A site that mixes hydrophobic side chains with amides and charged groups poses a double problem: a binder must cover the nonpolar surface while giving the polar groups partners in place of water. The target here was a DUF4279 domain-containing protein from Leptospira, and the binder was a 63-residue minibinder. All structures and binding effects below came from prediction, not measurement.

Target sequence: MCYYITATIPNHINLIKTSEILENHNLRFEEIINPSILNQTSNLYFYFRPTTGICDCETILGSKINSHQSTISKLEKKGWSKTKINRWLSEKVRYELKQKSNSEVLKKSNLLETEFWHQLILEFFSMNLCNEFGLLIHWYEGPLEEEFKLKSILKINSNHLPNSFFEEMENDILYLFQK

Starting binder, the initial lead: NIKVYTIKINHKGKEYRFDAFKLEGRYFVQFLVLSDVESITPEEYVELTRRAKRAFKRLLRAQ

In silico complex, binder last:
């Protein structure tokens, strides 16, 4: 079980050109047949995994360093006070920053990773392959066909993104970038 | 450069057509008619796609 970076593209897209662009970036079109996602998107998109590693937990998008919300909710249900939760969160964030703080290579990699996804999406648009490109991060506990509910589907203007947009992406939100 | 085949799958009295091709050792199928995708259930999408890919693989082996 791991976080996976997954994507959506329109079902009418030129798949040959799509595959060529992805392969040029060492990605691939590995379609995921997930009935739950098909239902929530009305069959309108291919749903696929572009990355080729075992999982995406070590990436900026997949690590979800700023997405402790599920754990916070669990601790609240267990009766933890806000003070105790804030202390835990503060210590967790400090530990995670120590893992990253003394590496210029790590900072450069994070910048390159977030800029990569933005530029990939813009490349699809500039080539007129599609007018929408979706990104979705999900924690898969089992097979890639497992049922899960999207928290929301958001339409995002691809030309007006804050610098931190990709670092602040939440899991289980389908971000549909618009041309 | 890449040869594209048409695969036909009959389901509940309707013919569904797919573009199919092989690229770098992998097999791809895509509904030819977009409105067909909109008219079927997710379960039908899964079944038809699986059947189309299987039929495409058999077509290539027969050549």
């Amino acid at each position: 079980m791991c976080y996976y970076i997954t994507a959506t593209i329109p079902n009418h897209i030129n798949l040959i050109k799509t595959s060529e662009i992805l392969e040029n970036h060492n990605l691939r079109f590995e379609e995921i047949i997930n009935p739950s996602i098909l239902n929530q998107t009305s069959n309108l998109y291919f749903y696929f995994r572009p990355t080729t590693g075992i999982c995406d937990c070590e990436t900026i998008l997949g690590s979800k360093i700023n997405s402790h919300q599920s754990t916070i909710s669990k601790l609240e249900k267990k009766g933890w006070s806000k003070t105790k939760i804030n202390r835990w969160l503060s210590e967790k964030v400090r530990y995670e920053l120590k893992q990253k703080s003394n590496s210029e290579v790590l900072k450069k990699s994070n910048l390159l990773e977030t800029e990569f996804w933005h530029q990939l999406i813009l490349e699809f648009f500039s080539m007129n392959l599609c007018n929408e490109f979706g990104l979705l991060i999900h924690w898969y506990e089992g097979p890639l066909e497992e049922e899960f509910k999207l928290k929301s589907i958001l339409k995002i203007n691809s030309n007006h993104l804050p610098n931190s947009f990709f670092e602040e992406m939440e899991n289980d939100i389908l971000y549909l970038f618009q041309k | 450069n890449i040869k594209v085949y048409t695969i036909k799958i009959n389901h509940k009295g309707k013919e569904y057509r797919f573009d199919a091709f092989k690229l770098e050792g992998r097999y791809f199928v895509q509904f030819l008619v977009l409105s067909d995708v909109e008219s079927i259930t997710p379960e039908e999408y899964v079944e038809l796609t699986r059947r189309a890919k299987r039929a495409f693989k058999r077509l290539l082996r027969a050549q």

## Mutant 1

When the binder underwent Phe21→Ile + Tyr45→Ala + Val46→Tyr, its complex was predicted to form far less readily. Phe21, on strand 2, had rested against target Leu15 and Ile16. On helix 2, Tyr45 had hydrogen-bonded to target Asn11 and covered Leu38 and Asn43, while Val46 had met target Ile33. The mutant could not be placed reliably, perhaps because it lost two interface rings and gained bulk elsewhere.

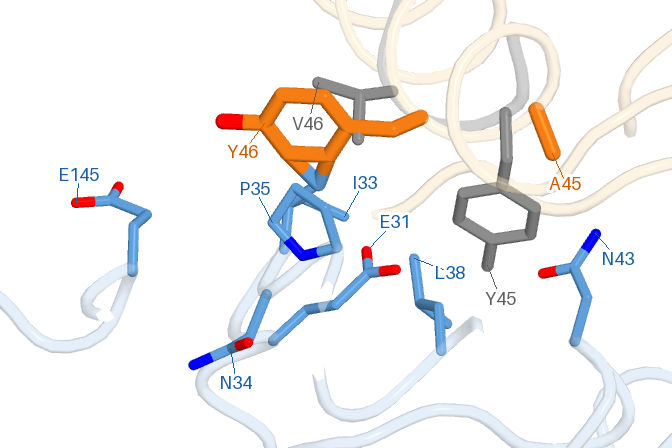
Tyr45→Ala and Val46→Tyr, with old side chains gray, new ones orange and target residues, including Ile33, Leu38 and Asn43, blue. Here and below, any dashes link polar atoms that lie close in one sampled model; a bond that most other predictions lack is treated as absent in the text.

## Mutant 2

Leu23→Val + Glu38→Asp amounted to a large predicted setback. Position 23, on strand 2, only grazed target Ser19 with either side chain. On helix 1, the shorter Asp38 kept little of the glutamate's contact with target Leu44, and binder Tyr45 lost its hydrogen bond to target Asn11. These modest losses did not fully explain so large a drop.

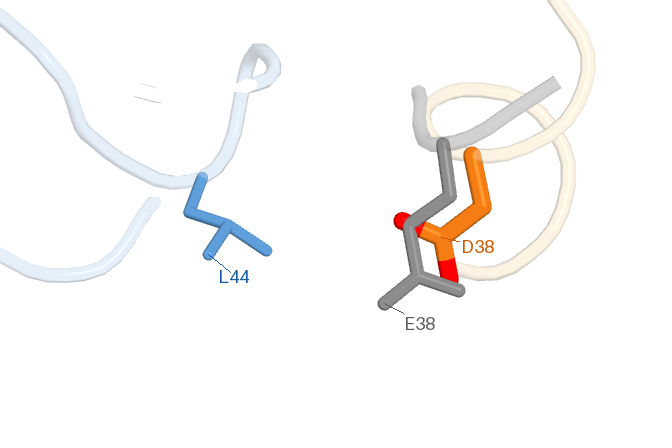
Glu38→Asp beside target Leu44.

## Mutant 3

The computed effect of Val37→Glu on binding was strongly detrimental. Val37, on helix 1, had nestled against target Asn43 and hydrogen-bonded to it through the binder backbone. No dependable complex emerged with glutamate. Since the backbone groups remained available, the likelier problem was the cost of stripping water from a carboxylate.

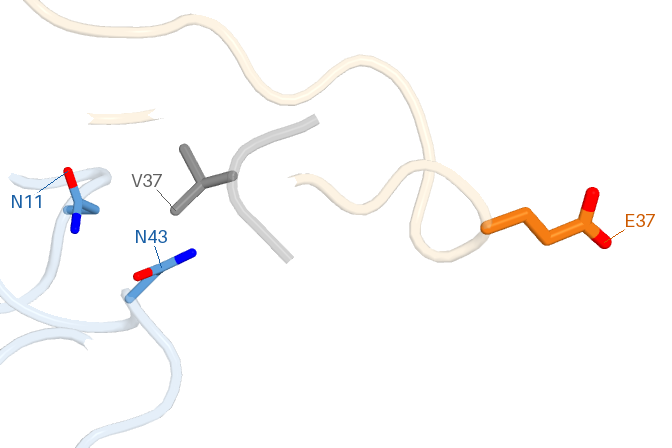
Val37→Glu, overlaid on the earlier design's pose, near target Asn11 and Asn43.

## Mutant 4

With Arg17→Ala, predicted binding held about steady. Neither side chain at this strand 2 position made lasting contact with the target, which probably explained the tolerance. The change was not retained.

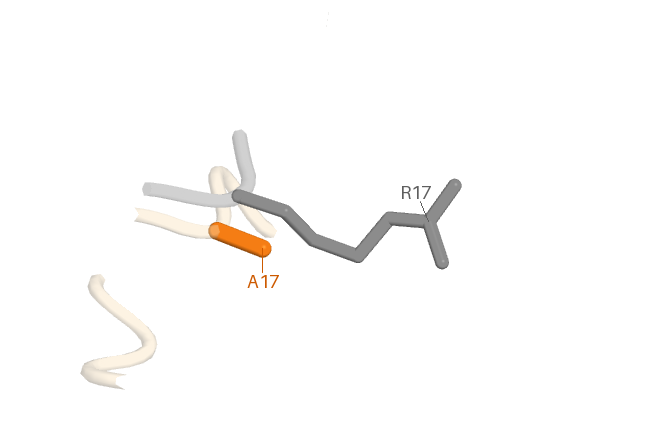
Arg17→Ala, with no target residue near enough to be drawn.

## Mutant 5

Modelled binding of Gln30→Tyr + Pro42→Val + Tyr45→His showed a large loss relative to the current lead. Gln30, on strand 3, had hydrogen-bonded to the backbone of target Asn11 and Ile13 while lying against Leu15 and Phe46. Pro42, on helix 2, had contacted target Leu38 and Asn39, near binder Tyr45. Tyrosine could hardly copy the donor and acceptor geometry of an amide, but with three changes and an uncertain binding mode, the cause stayed open.

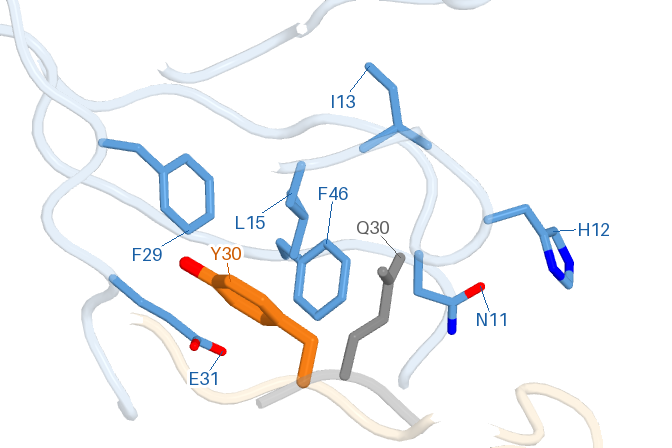
Gln30→Tyr among target residues including Asn11, Ile13, Leu15 and Phe46.

## Mutant 6

Gln30→Trp + Tyr45→Lys was expected to impair binding severely. Both original side chains had hydrogen-bonded to target Asn11, and no convincing arrangement was found without them. The indole may have been too bulky beside the target backbone, and lysine offered no flat face to target Leu38.

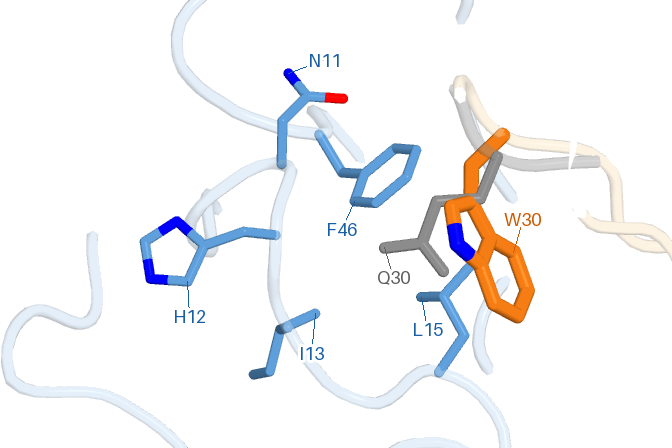
Gln30→Trp, superposed on the earlier design's pose, near target Asn11, His12, Ile13, Leu15 and Phe46.

## Mutant 7

After Phe21→Asp + Glu24→Asp + Pro42→Val, the complex was predicted to form much less readily, and its geometry was unresolved. Asp21 put a charge where a ring had covered target Leu15 and Ile16, a plausible penalty. Loop position 24, previously near target Glu23, remained negative, and valine may have fitted target Leu38 and Asn39 less well than proline.

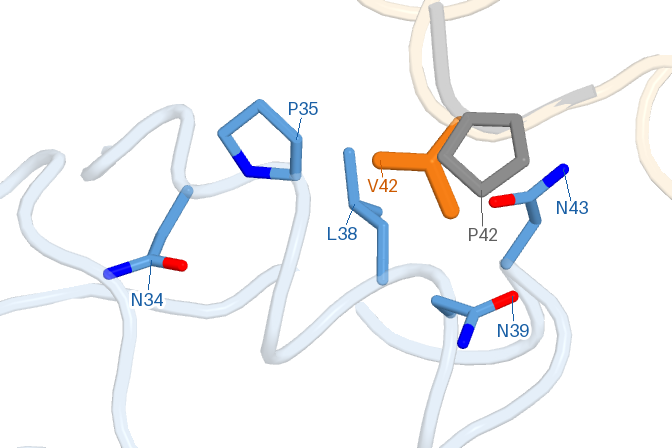
Pro42→Val, overlaid on the earlier design's pose, near target Pro35, Leu38 and Asn39.

## Mutant 8

For Val29→Tyr + Pro42→Met + Tyr45→Leu, the prediction was a major setback. Val29, on strand 3, had only skimmed target Leu15 and Phe46, whereas Pro42 and Tyr45 had both leaned on target Leu38. The new contacts could not be trusted. Although both helix 2 replacements were hydrophobic, they may have had unsuitable shapes, or Tyr29 may have lacked room.

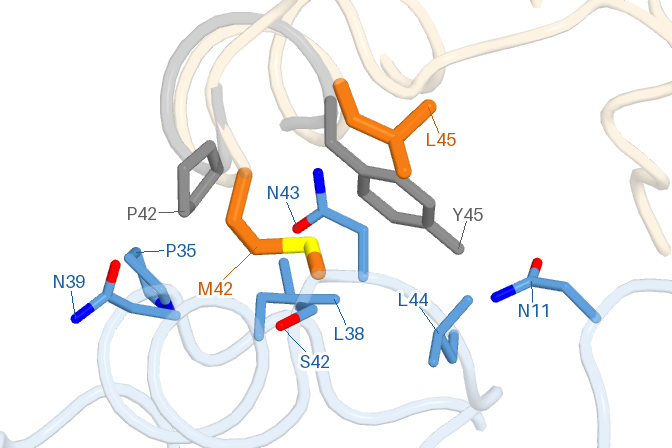
Pro42→Met and Tyr45→Leu, superposed on the earlier design's pose, near target Asn11, Leu38, Asn39 and Asn43.

## Mutant 9

The predicted effect of Leu23→Phe + Val37→Leu + Val46→Ala on binding was favorable. Where Leu23 had scarcely reached target Ser19, Phe23 spread over target Ser19, Glu20 and Glu23. Leu37 kept the backbone hydrogen bond to target Asn43 and now lay against Asn11. Binder Glu24 and Phe28 gained contact with target Glu23 and Leu15, respectively.

Against this, Ala46 nearly let go of target Ile33, and binder Tyr45 lost its bond to target Asn11 and its contact with Asn43. The added packing presumably outweighed these losses, though no single change could be credited. This mutant became the current lead.

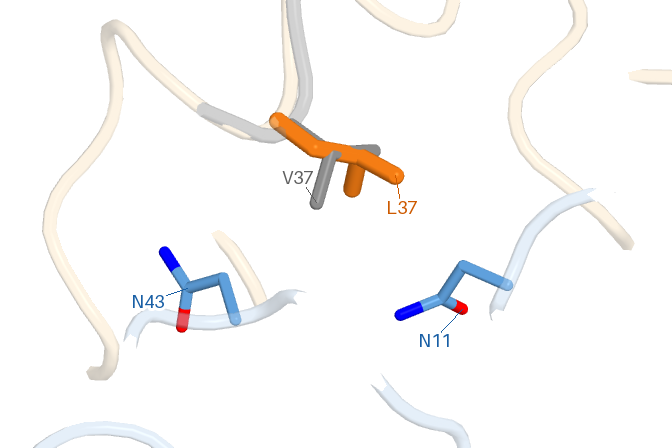
Val37→Leu beside target Asn11 and Asn43.

## Mutant 10

With Phe28→Leu + Leu34→Ala, modelled binding improved. On strand 3, Leu28 stayed against target Phe29 but gave up Leu15. On helix 1, Ala34 did not sustain the leucine's contact with target His12. The contacts alone did not explain the gain. Both changes were carried forward.

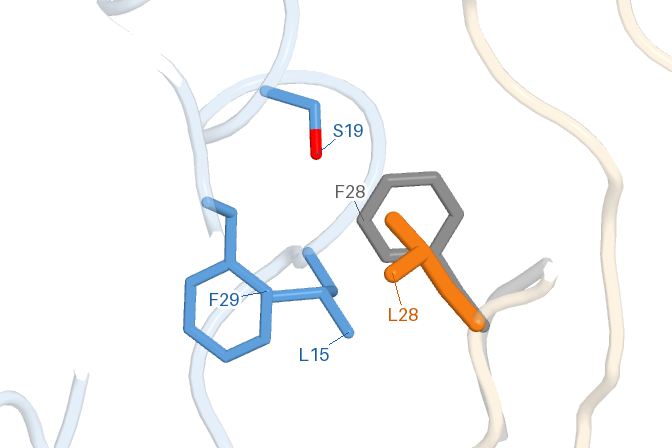
Phe28→Leu with target Leu15, Ser19 and Phe29.

## Mutant 11

Binding was computed for Val4→Ala + Leu37→Val + Ala46→Leu, and it fell far below that of the current lead. Loop position 4 lost a faint contact with target Ile16, while Leu46 reached target Ile33. Val37 retained its backbone hydrogen bond but shifted its packing from target Asn11 to Asn43. The result was consistent with a preference for leucine at 37 or a small residue at 46, without separating these from the effect of Ala4.

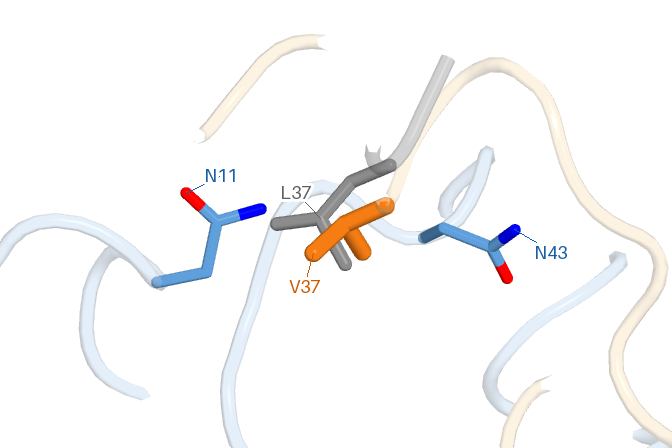
Leu37→Val beside target Asn11 and Asn43.

## Mutant 12

Phe21→Arg + Glu24→Lys + Pro42→Gln was predicted to impair binding greatly. Arg21 kept target Ile16 but lost Leu15, and Gln42 kept target Pro35 and Leu38 but lost Asn39. Lys24 removed a like-charge pairing with target Glu23. New contacts from binder Phe23 to target Ile16 and binder Tyr45 to target Ile33 did not compensate. Flexible polar side chains at 21 and 42 probably suited their largely nonpolar partners poorly.

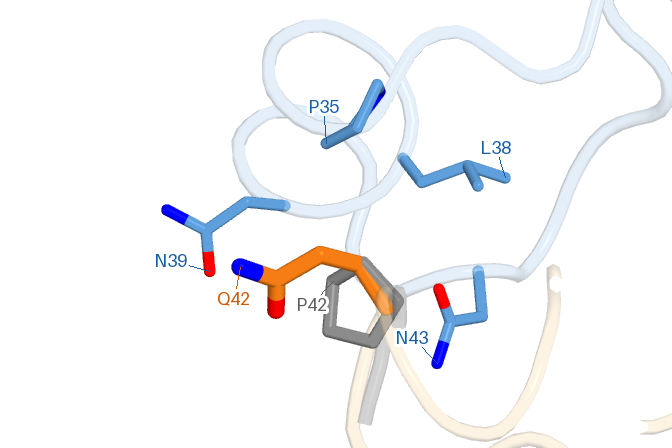
Pro42→Gln near target Pro35, Leu38, Asn39 and Asn43.

## Mutant 13

When the binder carried Arg26→Lys + Val29→Leu + Leu37→Phe, its complex was expected to form less readily. On strand 3, Lys26 traded the arginine's salt bridge with target Glu23 for one with Glu30, and position 29 remained marginal. Phe37 contacted target Asn11 and Asn43 but lost the backbone hydrogen bond, possibly because its ring displaced the main chain. Binder Tyr45 and Ala46 gained contact with target Ile33, which was not enough.

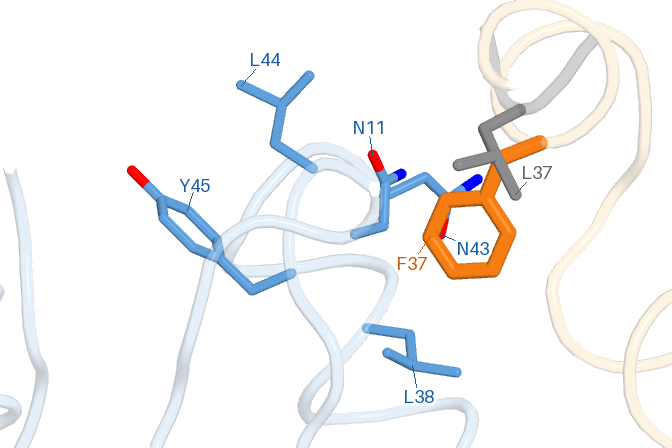
Leu37→Phe among target residues including Asn11, Asn43 and Leu44.

## Mutant 14

Phe21→Trp + Leu37→Glu + Ile40→Val added up to a severe computed setback, with no well-defined complex. Phe21 had covered target Leu15 and Ile16, and the backbones of Leu37 and loop residue Ile40 had both bonded to target Asn43. Glu37 was the chief suspect, having been damaging alone in mutant 3, although the other changes may have contributed.

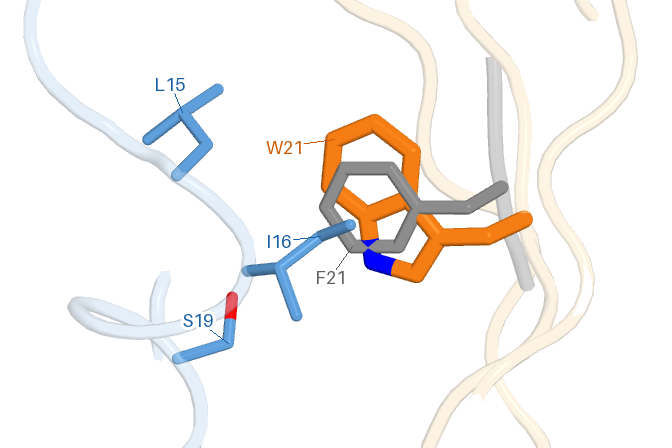
Phe21→Trp with target Leu15, Ile16 and Ser19.

## Mutant 15

The modelled effect of Glu24→Lys on binding was favorable. Lysine preserved the contact with target Glu23 while removing the neighboring negative charge. No new salt bridge appeared, so relief of repulsion was the likely benefit. This also suggested that mutant 12 had suffered from its other changes. Lys24 joined the current lead.

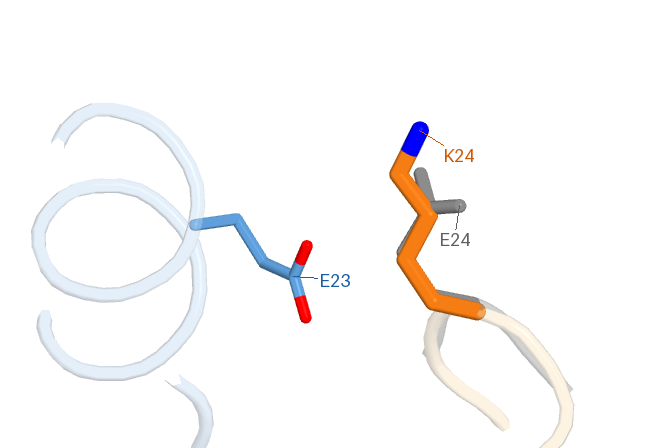
Glu24→Lys beside target Glu23.

## Mutant 16

With Arg26→Lys + Leu28→Val + Glu38→Arg, predicted binding weakened sharply. Lys26 again bridged to target Glu30 instead of Glu23, and it stopped packing against target Arg28 while staying near its charge. Val28 still met target Phe29, but Arg38 left target Leu44. Binder Leu37 also lost packing against target Asn43 and Leu44, as did binder Glu43 against target Pro35, suggesting a wider loosening.

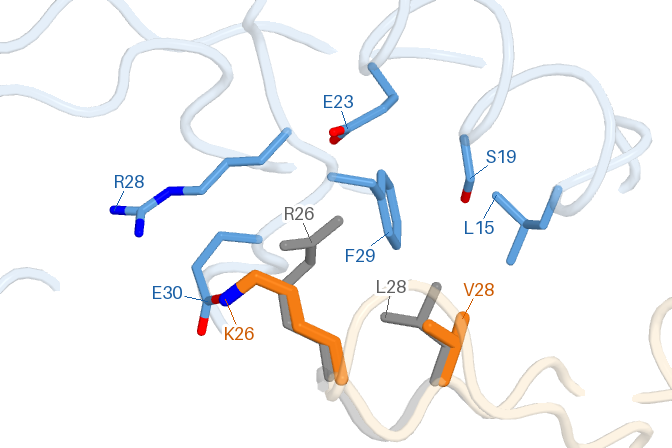
Arg26→Lys and Leu28→Val near target Glu23, Arg28, Phe29 and Glu30.

## The resulting design

Mutant 15 was the best design, predicted to bind far better than the start, with a confidently modelled interface. It carried Leu23→Phe + Glu24→Lys + Phe28→Leu + Leu34→Ala + Val37→Leu + Val46→Ala.

Final binder: NIKVYTIKINHKGKEYRFDAFKFKGRYLVQFLVASDLESITPEEYAELTRRAKRAFKRLLRAQ

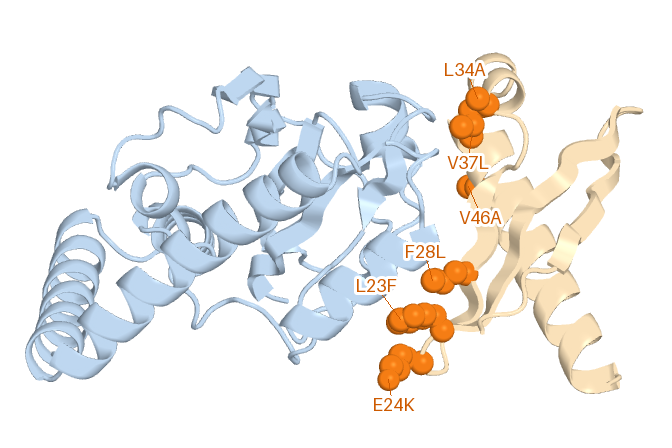
The final complex, with the target pale blue, the binder pale orange and side chains that differ from the start as orange spheres.

## What the target asked of a binder

On the binder strands, the predictions favored hydrophobic cover: Phe21 over target Leu15 and Ile16, Phe23 across target Ser19, Glu20 and Glu23, and Leu28 against target Phe29. They also favored positive residues, Lys24 and Arg26, beside target Glu23, and the Gln30 amide against the backbone of target Asn11 and Ile13.

Around the helices, the preferred design held target Asn43 through the backbones of Leu37 and Ile40, reached target Leu44 with Glu38, and covered target Leu38 with compact Pro42 and aromatic Tyr45. In the final model, Tyr45 hydrogen-bonded to target Asn11 and Glu31. Alanine sufficed at binder positions 34 and 46, with Thr49 and Arg50 covering target Ile33.

Single changes argued most directly against glutamate at binder positions 24 and 37. The predictions also disfavored charge at 21, large rings at 30, lysine at 26 and replacement of Glu38, Pro42 or Tyr45, though these were tested only in combination with other changes.